# A nanobody against the enamine deaminase RidA

The target is enamine deaminase RidA from Actinomycetes.

Target sequence: MSITKAGRVTAPGAPGIHLASAHGGLASACLTAPDKSLDVEGQSRQILETIDDLLAEVGGDPRQIVMAQVWLLSIDDAEDFARAWNDWLGDRPVPALSVVQASAASRSSQVEIRAYAATLR

Starting nanobody, numbered sequentially like the target: DVQLVESGGGLVQPGGSLRLSCAYSGSTDFVRAVDWYRQAPGKERELVAGILFFRFLDADSTNYADSVKGRFTISRDSAKNTVYLQMNSLKPEDTAVYYCNARLLVRGEIYNYWGQGTQVTVSS

The predicted pose of the binder on its target:
């Protein structure tokens, strides 16, 4: 069984990655915001919308999020993140969620989000 | 809701070329991907090529079935809401009805819309 992948990213001096992959009933997507000039709520919305596209591309169901991990540069921004999260989630089943403070590899990133979803039947 | 119209099919000799078009209309802002499928008589519909529209990333992501890599190219013109399939070095095995499919995402819900198809016939 091969691994489905999407969102190939390469850059000098950085590891080559795929933003999303799926295998064995589970899909995952992870990224920081493409537009780093936005505030935390804006970056979070951009990431979450892109996660929907990436999960669907690798066969995941964006309405069946199993869990998400969120890294904020500053935990003081947790409420700004939460507004984007709750709006994006809407009426989807509420997943397990972890929100912590951490520094990402890119100094300009204020938010990084990884979501896991069940695959489409 | 999205409507799709395929065009550009026809009869062509082996080694020839055709360009298929998939024009989509309606709720086009929600379209996140367009795929080309084909179905030969008596066979199952199979994916030929796909293009994923990232709203916030700089480049679209494309993929191809192994049987068409290097011969077919998928592209889009977002101003015209149209996706193209350039088909070069055509073989009799490429004979099929070609369908486009648009994938929409609305609040995480996936919707698929299909065109009616366009016939491609490759024969001498």
């Amino acid at each position: 069984m091969s691994i489905t992948k999407a969102g190939r990213v390469t850059a000098p001096g950085a590891p080559g990655i795929h933003l999303a992959s799926a295998h064995g009933g589970l899909a995952s997507a992870c990224l920081t915001a493409p537009d780093k000039s936005l505030d935390v709520e804006g970056q979070s919305r951009q990431i979450l919308e892109t996660i929907d596209d990436l999960l669907a591309e690798v066969g995941g169901d964006p309405r069946q999020i199993v869990m998400a991990q969120v890294w904020l540069l500053s935990i003081d921004d947790a409420e700004d993140f939460a507004r984007a999260w709750n709006d994006w989630l809407g009426d989807r089943p509420v997943p397990a969620l972890s929100v912590v403070q951490a520094s990402a590899a890119s100094r300009s990133s204020q938010v990084e989000i990884r979501a896991y979803a069940a695959t489409l039947r | 809701d999205v409507q799709l119209v395929e065009s550009g099919g026809g009869l062509v000799q082996p080694g020839g070329s055709l360009r298929l078009s998939c024009a989509y209309s309606g709720s086009t802002d929600f379209v996140r991907a367009v795929d080309w499928y084909r179905q030969a008589p008596g066979k199952e519909r199979e994916l030929v090529a796909g293009i994923l529209f990232f709203r916030f990333l700089d480049a679209d992501s494309t993929n191809y079935a192994d049987s068409v890599k290097g011969r077919f190219t998928i592209s889009r013109d977002s101003a015209k809401n149209t996706v193209y399939l350039q088909m070069n070095s055509l073989k009799p095995e490429d004979t099929a009805v070609y369908y486009c499919n648009a994938r929409l995402l609305v609040r995480g819900e996936i919707y698929n819309y299909w065109g009616q198809g366009t016939q491609v016939t490759v024969s001498s």

All structures here, and all gains, losses and neutral effects, are computed rather than measured.

## 1. Positions 56 and 109

With F to I at position 56 (CDR2) and E to Q at position 109 (CDR3), predicted binding is weaker than for the starting design, which is the reference. In the reference, binder F56 rests against target P34, Q46 and E49, and binder E109 forms a salt bridge with target R63. The mutations remove a ring and a charge, but the variant has no reliable pose, and their effects cannot be separated.

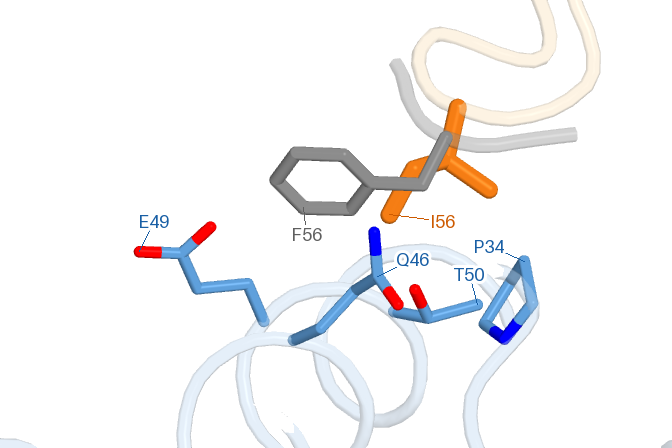
F to I at binder position 56 near target P34, Q46, E49 and T50, with the old side chain gray, the new one orange and target residues blue. Only one of the repeated predictions is pictured each time, with dashes for its possible hydrogen bonds; the text counts only contacts that most of the models share.

## 2. Positions 54 and 108

Introducing F to G at position 54 (CDR2) and G to D at position 108 (CDR3) weakens predicted binding. Binder F54 normally makes a hydrophobic contact with target L54, which glycine cannot supply. Binder G108 only grazes target D52, D61, P62, R63 and R92, so aspartate brings a charge to an already mixed patch. The model cannot place this variant with confidence.

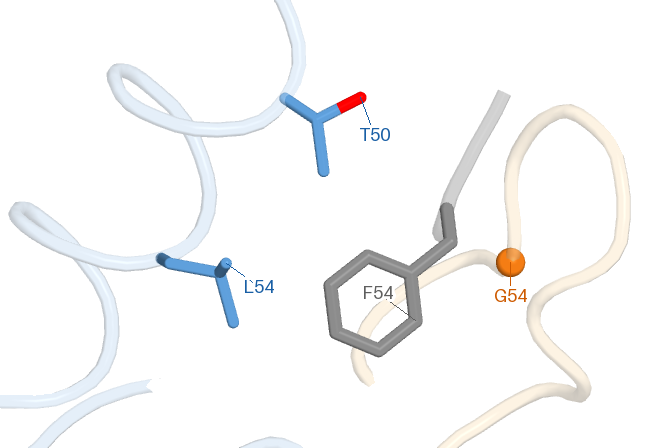
F to G at binder position 54, overlaid on the reference pose beside target T50 and L54.

## 3. Positions 55 and 108

Set against the reference, the variant with R to K at position 55 (CDR2) and G to E at position 108 is a weaker predicted binder. Lysine retains the charge with which binder R55 pairs with target E49, whereas glutamate adds both bulk and charge at 108. No dependable pose shows how either settles.

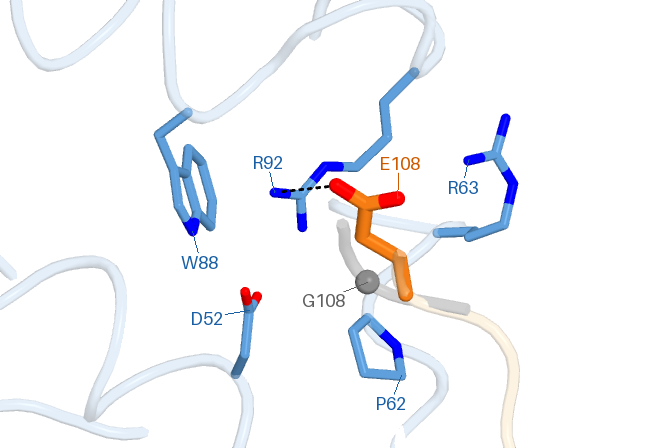
G to E at binder position 108 among target D52, P62, R63, W88 and R92.

## 4. Positions 54 and 56

For F to G at position 54 with F to Y at position 56, the computed effect on binding is unfavorable. The ring against target L54 disappears, and the ring beside target P34, Q46 and E49 acquires a hydroxyl. The pose is uncertain, and tyrosine cannot be judged apart from the more drastic glycine mutation.

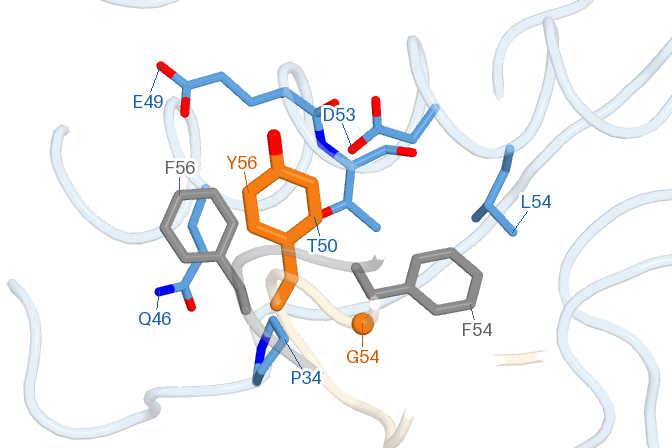
F to Y at binder position 56 and F to G at position 54, overlaid on the reference pose near target P34, Q46, E49, T50, D53 and L54.

## 5. Positions 56 and 108

With F to L at position 56 and G to Y at position 108, predicted binding deteriorates. Leucine is hydrophobic but lacks the flat face that binder F56 offers the target, while tyrosine puts a large ring where there was no side chain. Either could disturb the fit, and no trustworthy pose distinguishes them.

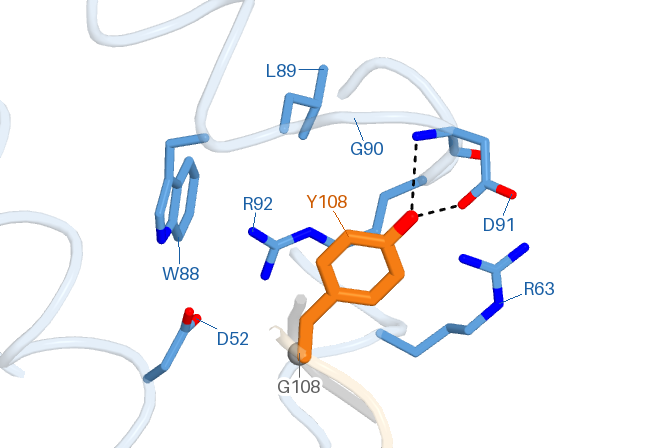
G to Y at binder position 108 near target D52, R63, W88, G90, D91 and R92.

## 6. Position 55

R to K at position 55, alone, is predicted to be about indistinguishable from the reference. Lysine keeps both the packing and the salt bridge with target E49. Nearby, binder F54 gains contact with target D53, and binder L57 with target T50. Either positive side chain apparently serves here, which points to the glutamate at 108 as the likelier liability in variant 3. The reference retains R55.

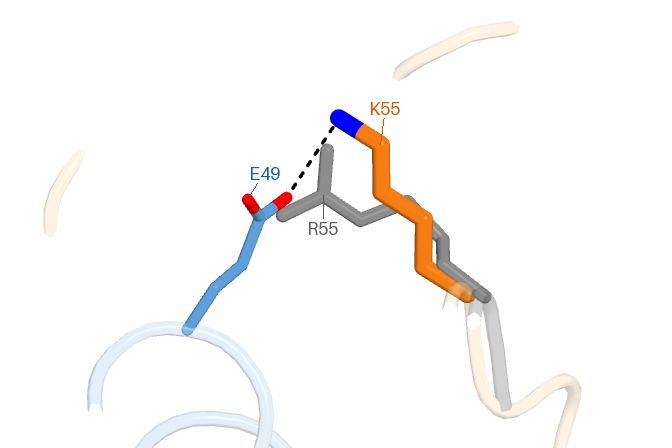
R to K at binder position 55 beside target E49.

## 7. Positions 56 and 110

Predicted binding for F to Q at position 56 with I to W at position 110 (CDR3) is lower than for the reference. Binder I110 lies against the small nonpolar surfaces of target A56 and P62, where tryptophan may be too large. Glutamine meanwhile replaces the F56 ring with a polar amide. Without a credible pose, both explanations remain tentative.

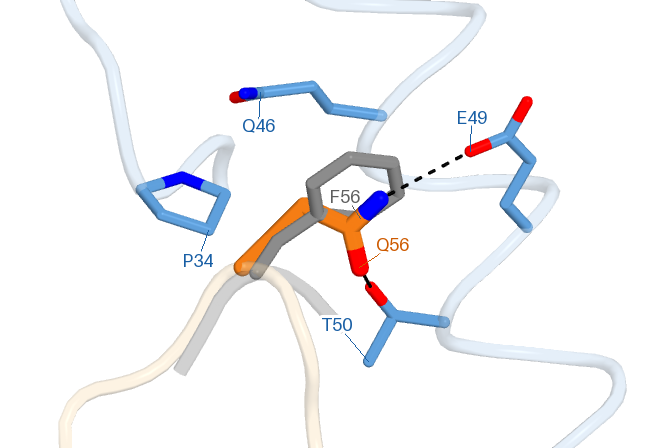
F to Q at binder position 56 near target P34, Q46, E49 and T50.

## 8. Position 52

When L to F at position 52 (CDR2) enters the reference, predicted binding improves greatly. Leucine reaches only target E57, whereas phenylalanine spans D53, A56 and E57 on the target helix. A broad ring can cover alanine and the carbon portions of the acidic side chains alike.

The neighbors adjust as well. Binder F54 adds contacts with target D53 and E57, and the backbone of binder R55 hydrogen bonds to D53. Binder R32 (CDR1) stops packing against D53, and binder F56 and L57 leave target P34. The ring seems to seat CDR2 more snugly on the helix. This variant becomes the reference.

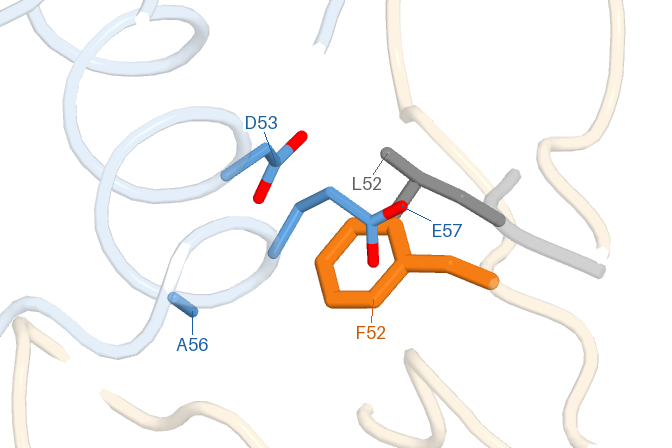
L to F at binder position 52 against target D53, A56 and E57.

## 9. Positions 52 and 108

The variant with F to L at position 52 and G to A at position 108 is a much weaker predicted binder than the reference. Leucine again touches only target E57, binder F54 loses target D53 and E57, and binder R55 loses a hydrogen bond to the backbone of target E49.

Other contacts fail to compensate: binder A108 meets target P62 and R92, binder R103 pairs with target E57, and binder F56 and L57 return to target P34. Reversing the previous mutation plausibly explains the loss, leaving alanine's own effect unknown.

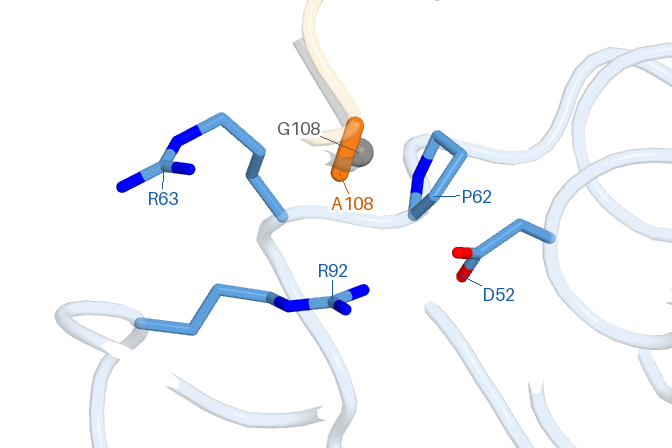
G to A at binder position 108 near target D52, P62, R63 and R92.

## 10. Positions 58 and 109

For D to P at position 58 (CDR2) with E to R at position 109, the computed effect on binding is favorable. Neither residue at 58 makes steady contact with the target. Binder R109 still lies against target R63, but a salt bridge gives way to neighboring like charges, so the contacts do not explain the gain.

Proline might stiffen the loop, or removing acidic residues might suit the target's acidic helix. Neither mutation is tested alone, and both pass into the new reference.

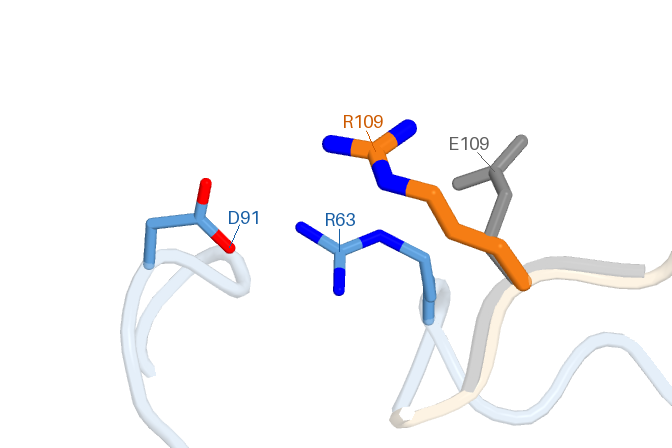
E to R at binder position 109 near target R63 and D91.

## 11. Position 52

With V in place of F at position 52, predicted binding falls sharply. Valine keeps contact with target E57 but gives up D53 and A56, and binder I110 also loses target A56. Like leucine, it is hydrophobic yet covers less of the helix, suggesting that the ring's breadth is what matters.

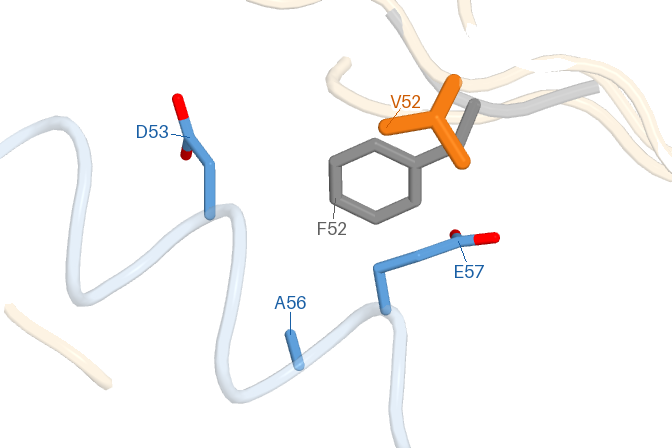
F to V at binder position 52 beside target D53, A56 and E57.

## 12. Position 108

G to D at position 108, now alone, is predicted to bind more loosely than the reference. Aspartate contacts target P62 and forms salt bridges with target R63 and R92, but it also approaches the like charge of target D91. Binder L105 loses target D53, and the backbone of binder R107 loses its hydrogen bond to R63.

The new ion pairs apparently cost more than they return. Glycine's small size or backbone freedom may let CDR3 lie properly, consistent with every variant altered at 108.

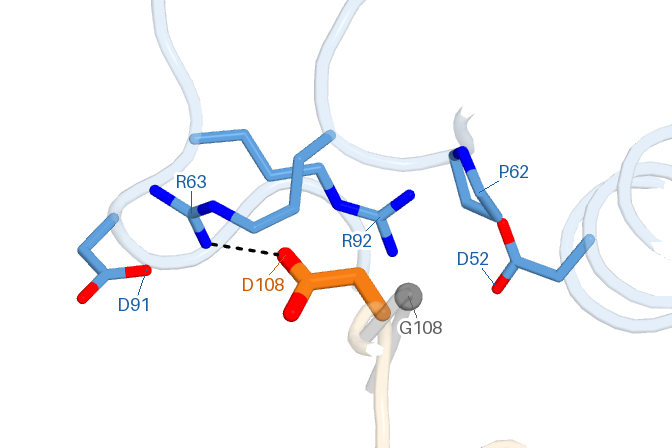
G to D at binder position 108 among target D52, P62, R63, D91 and R92.

## 13. Position 54

Predicted binding for F to M at position 54 is far below that of the reference. Phenylalanine lies across target D53, L54 and E57, while methionine merely brushes L54 and E57. Binder R55 loses its packing against target E49 and its backbone hydrogen bond to D53, and binder F56 regains target P34. A rigid ring seems to support this loop as neither flexible methionine nor glycine can.

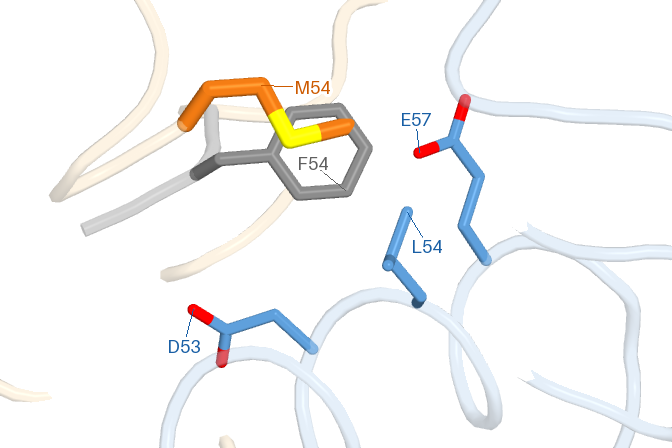
F to M at binder position 54 near target D53, L54 and E57.

## 14. Positions 103 and 105

Introducing R to G at position 103 and L to Y at position 105, both in CDR3, greatly weakens predicted binding. In the reference, binder R103 has only glancing contact with target A56 and E57, while binder L105 sits against target D52 and D53. Glycine could loosen the loop or remove a helpful charge, and tyrosine could crowd the helix. No reliable pose emerges to decide.

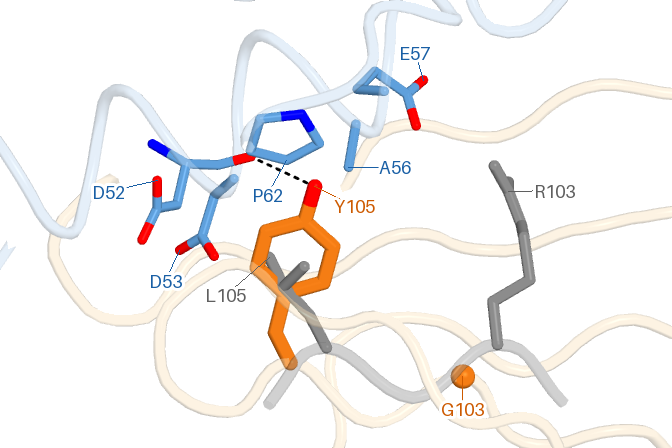
L to Y at binder position 105 and R to G at position 103, near target D52, D53, A56, E57 and P62.

## 15. Position 57

The variant with L to Y at position 57 (CDR2) is a far weaker predicted binder than the reference. Leucine nestles among target L19, T50 and L54. Tyrosine keeps L19 and T50 but trades L54 for target L31 and P34, and binder F56 also meets P34. The larger, more polar side chain may fit this mostly hydrophobic patch poorly and draw the loop toward P34.

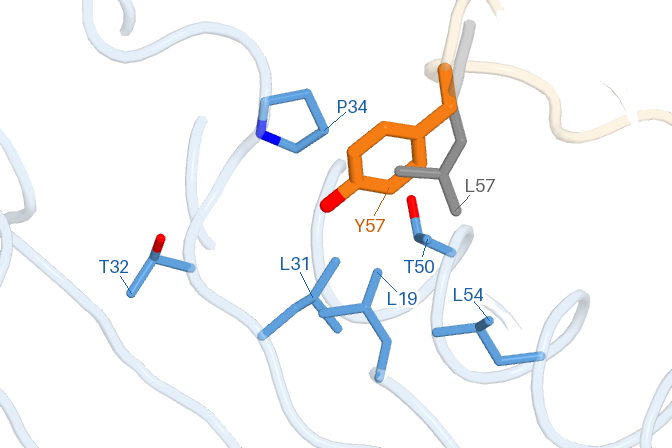
L to Y at binder position 57 near target L19, L31, P34, T50 and L54.

## What the target asks of a binder

The best design is variant 10, carrying L to F at position 52, D to P at position 58 and E to R at position 109. Its predicted binding is far stronger than that of the starting design, and its interface is modelled with moderate confidence.

Final sequence: DVQLVESGGGLVQPGGSLRLSCAYSGSTDFVRAVDWYRQAPGKERELVAGIFFFRFLPADSTNYADSVKGRFTISRDSAKNTVYLQMNSLKPEDTAVYYCNARLLVRGRIYNYWGQGTQVTVSS

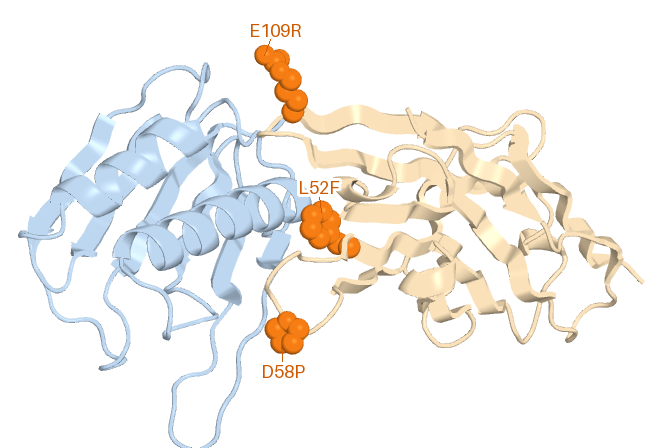
The final complex, with the target pale blue, the binder pale orange and side chains that differ from the start as orange spheres.

The predictions favor close coverage of the target helix around E49 to E57. The clearest preferences are phenylalanine at binder positions 52 and 54, spanning target D53, L54, A56 and E57, and leucine at 57, against target L19, T50 and L54. A positive side chain suits position 55, opposite target E49. Binder R32 also pairs with target D53, and framework S61 hydrogen bonds to target E57, though neither is varied.

In CDR3, the predictions favor keeping G108, with binder R107 hydrogen bonded to target R63 and the backbone of target D87. Binder F56, R103, L105 and I110 are reasonable to retain, although they are altered only in double mutants. P58 and R109 are supported only as a pair.

The predictions disfavor smaller or nonaromatic residues at 52 and 54, tyrosine at 57, and acidic or bulky side chains at 108. They also caution against valuing new contacts for their own sake: salt bridges from position 108, and renewed packing against target P34, accompany weaker predicted binding when existing contacts are lost.